User: The target is a Uri superfamily endonuclease from Alphaproteobacteria.

Target sequence: MSLPVGLRDCICGARWVSERTVAHLPDGPGSYVLLIRLPRRLPLDMPRLGNPVLSRGWYAYCGSAHGPGGIRARVSRHMRREKTLRWHVDRLTIAAGEVRAAAFADRGECDLVATLMQAGFTVPVSGFGSTDCRVCPAHLLRWPGQGATVVGSAVT

Starting minibinder: MPSKEYLLREMLKAAEQGEKNLERALKKGHIEKKGGKDAIKHAKKLKKALKKGDVKKIRKAAFEVSDSAWPNAAFDRLFRFLAQL

Folding the sequences together gives this model.
Amino acid sequence: MSLPVGLRDCICGARWVSERTVAHLPDGPGSYVLLIRLPRRLPLDMPRLGNPVLSRGWYAYCGSAHGPGGIRARVSRHMRREKTLRWHVDRLTIAAGEVRAAAFADRGECDLVATLMQAGFTVPVSGFGSTDCRVCPAHLLRWPGQGATVVGSAVT
Amino acid sequence: MPSKEYLLREMLKAAEQGEKNLERALKKGHIEKKGGKDAIKHAKKLKKALKKGDVKKIRKAAFEVSDSAWPNAAFDRLFRFLAQL
């Protein structure tokens, strides 16, 4: 399945891979964005975050990988459906109907979060995925969906 | 060029801090309980390998930490030193 046009173009220069093409990602260090489609609502039993319930739709998760195997290894793990829960985002990727990813070797996680928010993504769960980050409200964002807003061209 | 001894010493310092960061995150509920306990086990194995200086075991244990420990600036520092080893 192809990505919705507004979603595909949410970050300039992104080259989105699927589970079938994840080998095309670099194995060096850097940041990545996961696009995660939830096919139905997903309750998160996470009391610290207020036990939120995620609506169906597309989400973006921003992360980084600096260890052995780099971005490719980290994203490949995120795309596995059978895995021990270690990251809170694992709850989403296990439940996902679809996961796509893009690599950004020279951009930071918070820069990517800011870029996505400027493109109209919202914060569904304050503090999700931002354990070491003190500037971003969350590293999980929600795509506003069909008919993505055209706000940026007139307002910036 | 940093010596092997210097790199191993700095990596051990980073691994110790990384383990403390994981323990704190686990206590605060910032990471999954079972996966967080596994990550701490991997951090401890990496520390043992670093103390012995066994580069092959260090690389193997570092991969296990990278696969399980997130997000943690101390381990990011460790990986930067590992790239020089």

Reply: Nothing here is measured; every structure and every effect on binding is a model's prediction.

User: How would you characterise the impact of H30R on the bound state?

Reply: It is predicted to be essentially unaltered. The binder's loop residue His30 rests against target Arg48 and Thr131. Arginine loses that packing but keeps a backbone hydrogen bond to target His88, which needs no particular side chain. The starting design remains the parent sequence.

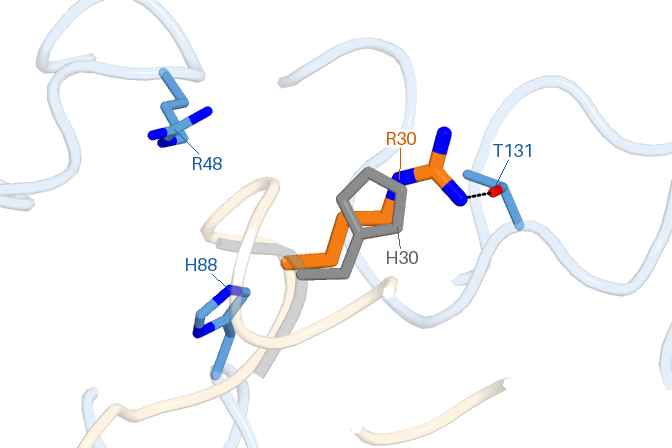
H30R beside target Arg48, His88 and Thr131, with the old side chain gray, the new one orange and target residues blue. These views use one predicted model apiece and draw its polar contacts as dashes; the description keeps to bonds found in a majority of the models.

User: Tell me if D38S compromises binding.

Reply: No, predicted binding is intact. Asp38, in the binder's second helix, only grazes target Thr84 and Arg86. Serine hydrogen-bonds to Arg86, but binder Ser66 loses its packing on target Gly67, and the parent sequence stays.

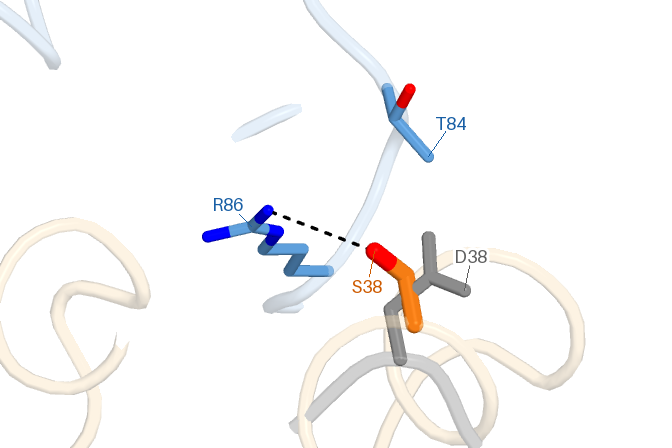
D38S with target Thr84 and Arg86.

User: Is binding diminished in the variant with D38E and D67K?

Reply: Yes, in the prediction. Asp67, in the binder's third helix, has a backbone hydrogen bond to target Arg77, but the variant cannot be placed reliably, so its contacts are unknown. Lysine may be repelled by the nearby target arginines, though the longer glutamate at 38 could also contribute.

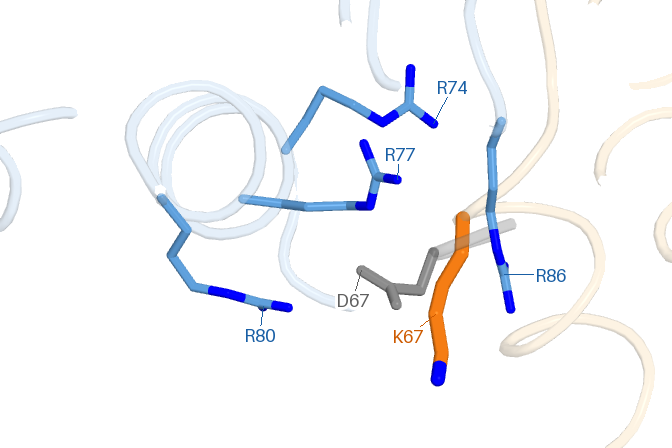
D67K with target Arg74, Arg77, Arg80 and Arg86.

User: Would E32R with A62L make the binder better?

Reply: Probably not; it looks worse, with no dependable pose. The binder's loop residue Glu32 lies against target Leu85, Arg86 and His88 and forms a salt bridge with Arg91, so arginine would turn attraction into repulsion. Binder Ala62 only brushes target Pro68, and the effect of enlarging it cannot be separated out.

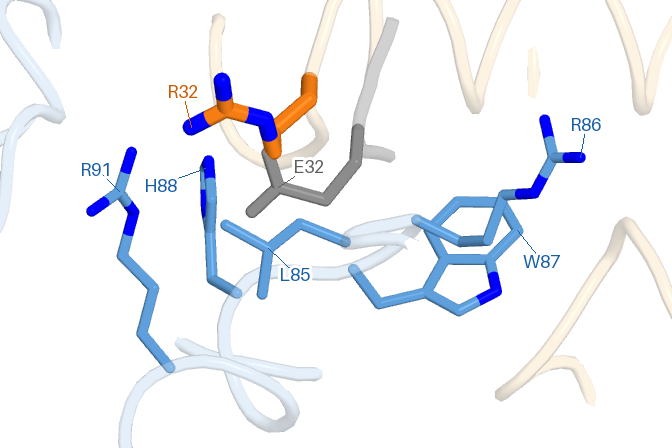
E32R with target Leu85, Arg86, Trp87, His88 and Arg91.

User: What do E32L and S66M together do to the bound state?

Reply: They are predicted to destabilise it, and the pose is uncertain. Leucine cannot supply the charge that pairs with target Arg91. Ser66, in the binder's third helix, sits against target Gly67 and makes a backbone hydrogen bond to Arg74, where methionine may be too bulky. Either replacement could be responsible.

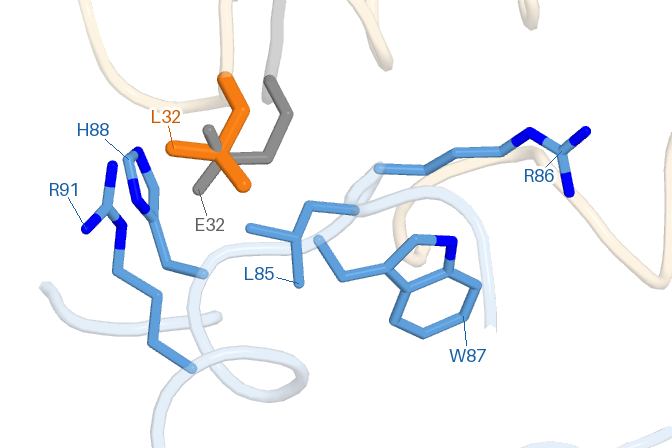
E32L with target Leu85, Arg86, Trp87, His88 and Arg91.

User: Tell me if G29T with S66I compromises binding.

Reply: Yes, predicted binding is compromised, again without a trustworthy pose. Binder Gly29 hardly reaches target Arg48 and His88, but its loop may need glycine's flexibility. Alternatively, branched, nonpolar isoleucine may fit poorly beside target Gly67 and Arg74.

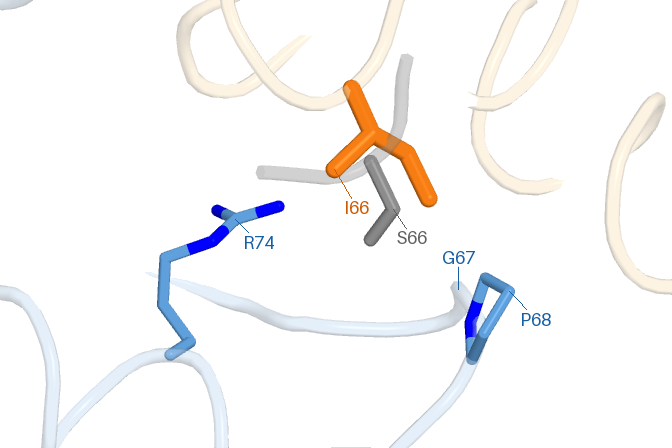
S66I with target Gly67, Pro68 and Arg74.

User: Is binding diminished with E32P and D67S?

Reply: Yes, it is expected to be, and no clear pose emerges. Proline lacks both the charge for target Arg91 and the amide hydrogen that may serve Glu32's backbone pairing with target Arg86. Serine also removes a negative charge near target Arg77, so the cause is ambiguous.

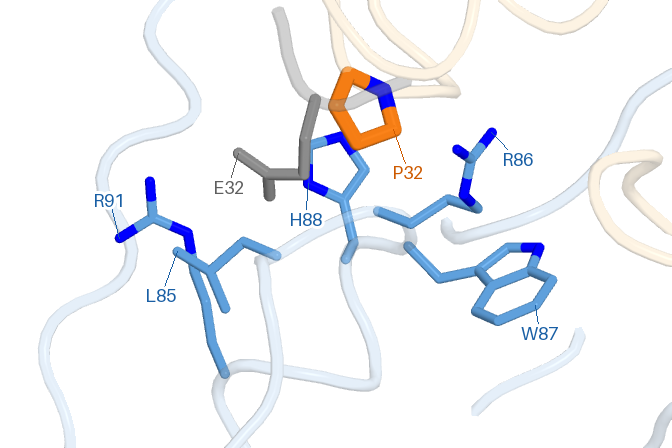
E32P with target Leu85, Arg86, Trp87, His88 and Arg91.

User: Would P71S make the binder better?

Reply: Probably not; it looks unchanged. The binder's loop residue Pro71 has only glancing contact with target Asp132. Serine adds a hydrogen bond to target Glu109, perhaps offset by a floppier loop.

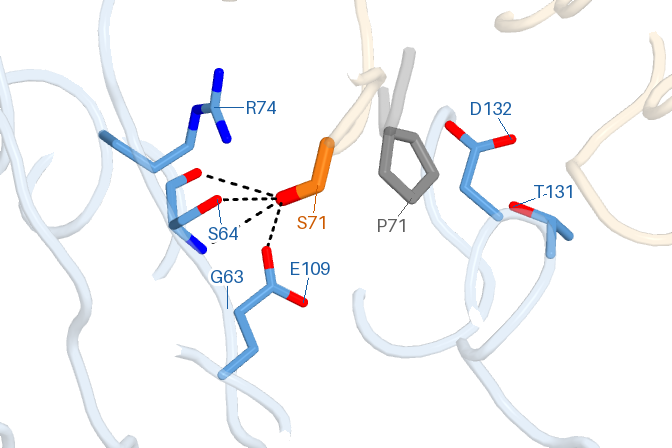
P71S with target residues including Glu109, Thr131 and Asp132.

User: How would you characterise the impact of F63L?

Reply: The modelled bound state is about as stable as before. Phe63, in the binder's third helix, packs against target Pro68, and so does leucine, suggesting that this contact needs nonpolar surface but no aromatic ring.

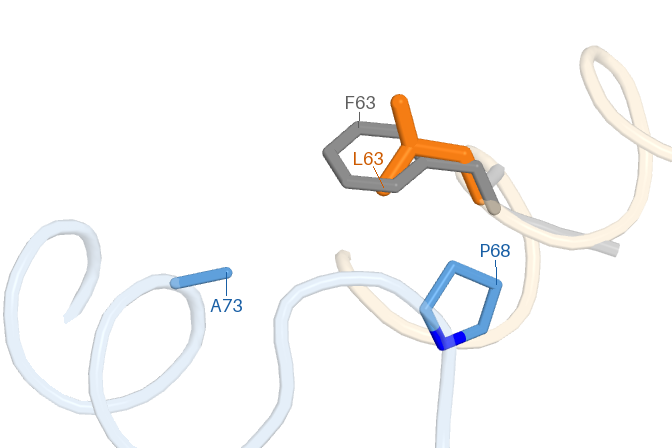
F63L with target Pro68 and Ala73.

User: Tell me if S66D compromises binding.

Reply: No, predicted binding holds level. Aspartate keeps serine's contact with target Gly67, reaches Pro68, and trades the backbone hydrogen bond to Arg74 for a salt bridge. The cost of stripping water from the charges may cancel the gain. The parent sequence is still the starting design.

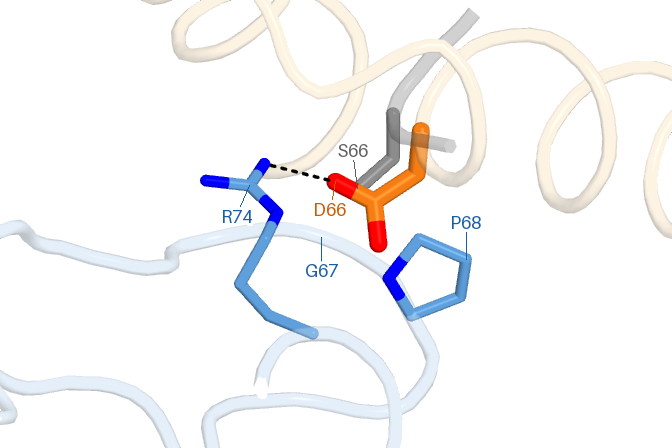
S66D with target Gly67, Pro68 and Arg74.

User: Is binding diminished in the F79L variant?

Reply: No; it is predicted to be enhanced. Phe79, in the binder's fourth helix, covers target His66, Gly67 and Pro68, whereas leucine touches only His66. The binder shifts: its Ala25 meets target Thr131, and its His30 leaves Thr131 for Gly127 and a backbone hydrogen bond with Gly129. Binder Glu32 loses its backbone pairing with target Arg86 and its packing on Arg91. The gain presumably comes from this repositioning, and the variant becomes the parent sequence.

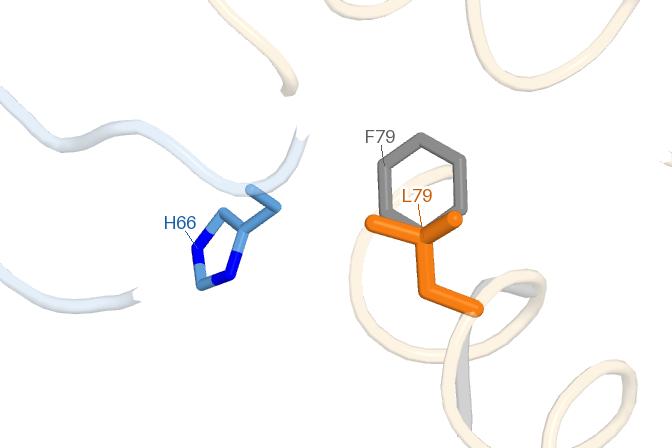
F79L with target His66, the old binder overlaid on the new pose.

User: Would A69I make the binder better?

Reply: Probably not; it looks much the same. The binder's loop residue Ala69 skims target Trp87, and isoleucine finds no lasting contact for its extra bulk. A new backbone hydrogen bond from binder Ala74 to target Asp132 brings no evident benefit.

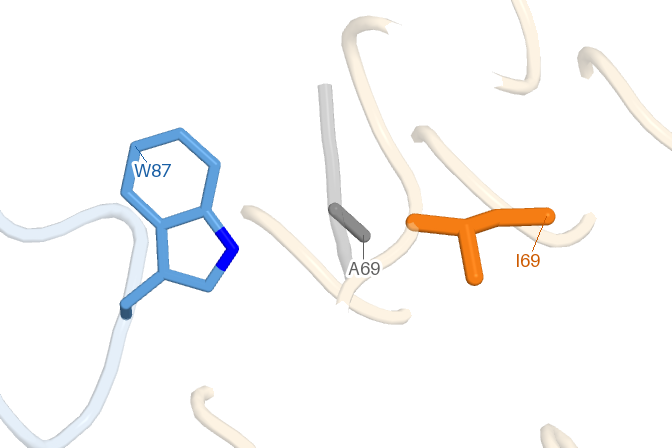
A69I with target Trp87.

User: How does W70E affect the bound state?

Reply: It is predicted to stabilise it. Trp70, in the same binder loop, packs against target Trp87. Glutamate keeps that contact, adds Gly129, and hydrogen-bonds to target Tyr61 and the backbone of His88. Binder Ala69 also gains a backbone hydrogen bond to Trp87. The site seems to reward a carboxylate that can accept hydrogen bonds, even though binder Asp76 now lies near the like-charged target Glu109. W70E joins F79L in the parent sequence.

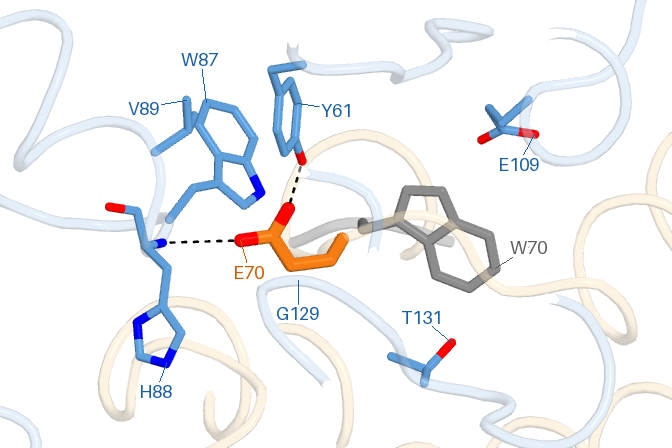
W70E with target residues including Tyr61, Trp87, His88 and Gly129.

User: Tell me if D67S alone compromises binding.

Reply: No, predicted binding is intact. In this pose binder Asp67 only skirts target Arg74, Arg86 and Trp87, and serine is similarly detached. That points to proline as the problem in the earlier E32P pairing, although the parent sequence was different then.

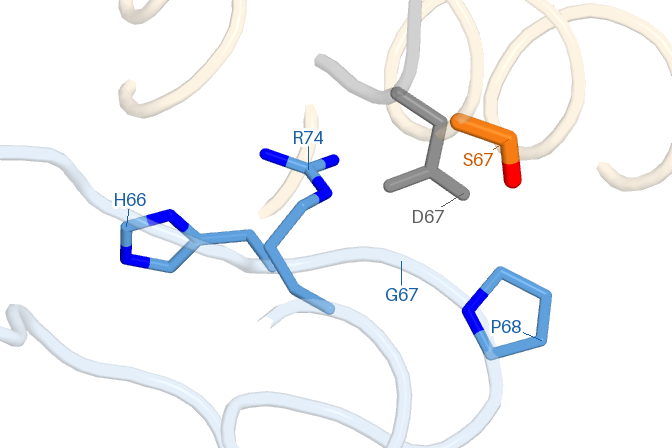
D67S with target His66, Gly67, Pro68 and Arg74.

User: Is binding diminished in the D76G variant?

Reply: No, the model has it undiminished. Glycine removes Asp76's negative charge from beside target Glu109 and makes no stable contact. Any relief may be offset by glycine loosening the binder's fourth helix. The parent sequence keeps Asp76.

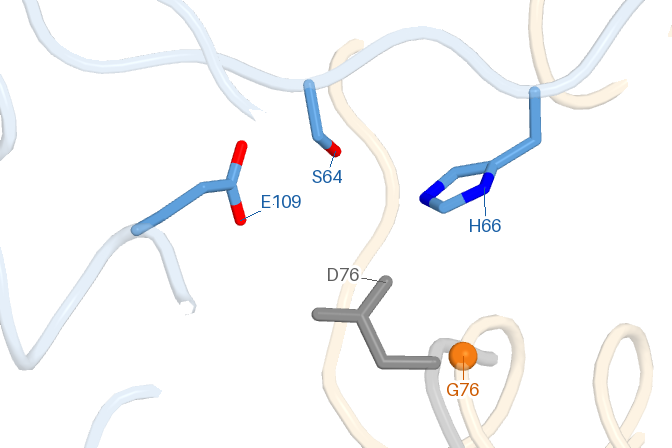
D76G with target Ser64, His66 and Glu109.

User: Would H30R with L79F make the binder better?

Reply: Probably, yes, and by a large margin. The binder shifts again, and the restored Phe79 extends from target His66 across Gly67 and Pro68. Arg30 gives up histidine's contacts with target Gly127 and Gly129 and only grazes His88 and Thr131, while binder residues 29 to 31 lose their backbone hydrogen bonds to His88. In exchange, the third helix engages: binder Ala62 meets target Pro68, Ser66 hydrogen-bonds to Arg74, and Asp67's backbone bonds to Arg77.

Neither replacement can take sole credit. H30R was neutral earlier and leucine beat phenylalanine at 79, both with Trp70 present, so the benefit may depend on Glu70. This becomes the parent sequence.

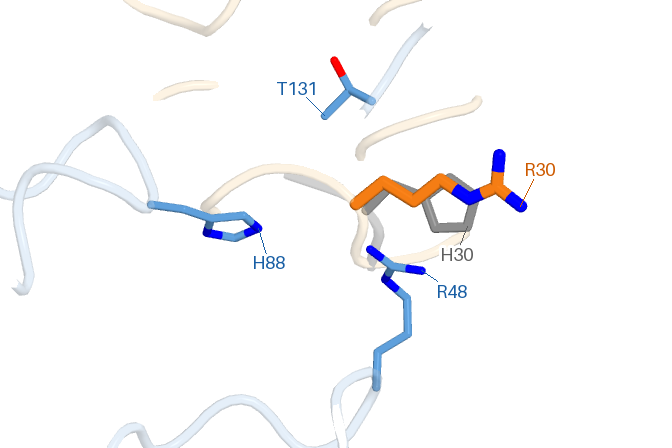
H30R with target Arg48, His88 and Thr131, the old binder overlaid on the new pose.

User: How would you characterise the impact of E32Y with S68Q?

Reply: The bound state is predicted to be greatly destabilised. Tyrosine keeps Glu32's packing along target Leu85 to His88 and adds Asp45, but loses the salt bridge to Arg91. In the binder's third helix, Gln68 packs against target Arg86, which serine barely reached, while Ala62 loses target Pro68. The missing salt bridge is a plausible cause, though glutamine may share the blame.

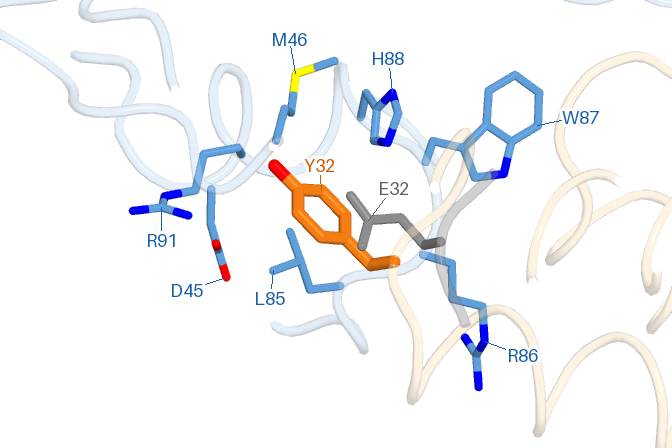
E32Y with target Asp45, Met46, Leu85, Arg86, Trp87, His88 and Arg91.

User: Which design comes out best overall?

Reply: The one from round 16, carrying H30R and W70E, with Phe79 as at the start. It is predicted to bind far better than the starting design, with a confidently modelled interface.

Final sequence: MPSKEYLLREMLKAAEQGEKNLERALKKGRIEKKGGKDAIKHAKKLKKALKKGDVKKIRKAAFEVSDSAEPNAAFDRLFRFLAQL

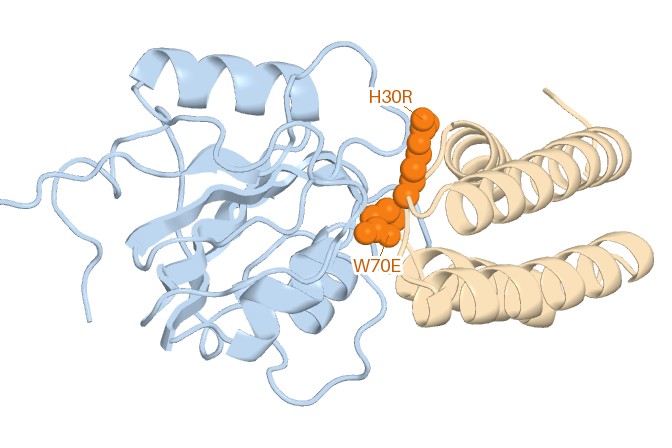
The whole final complex, with the target pale blue, the binder pale orange and side chains that differ from the start as orange spheres.

User: What does this target want from a binder?

Reply: The predictions favor acidic side chains facing its arginines. Binder Glu32 pairs with target Arg91, and every variant replacing it fares worse, though each carries a second replacement. Binder Asp38 and Asp67 end up paired with target Arg86 and Arg77, although both tolerate serine in earlier poses. The clearest single gain in side-chain contacts comes from binder Glu70, which lies against target Trp87 and hydrogen-bonds to the His88 backbone.

They also favor nonpolar cover for the target's His66 to Pro68 loop, supplied by binder Ala62, Phe63, Phe79 and Leu82, with the preferred size at 79 depending on the rest of the design. Binder position 66, beside target Arg74, appears to suit a small polar residue such as serine or aspartate.

On the same evidence, avoid losing the acid at binder position 32, placing bulky nonpolar residues at 66, or putting a positive charge at 67, bearing in mind that these cautions all come from paired replacements.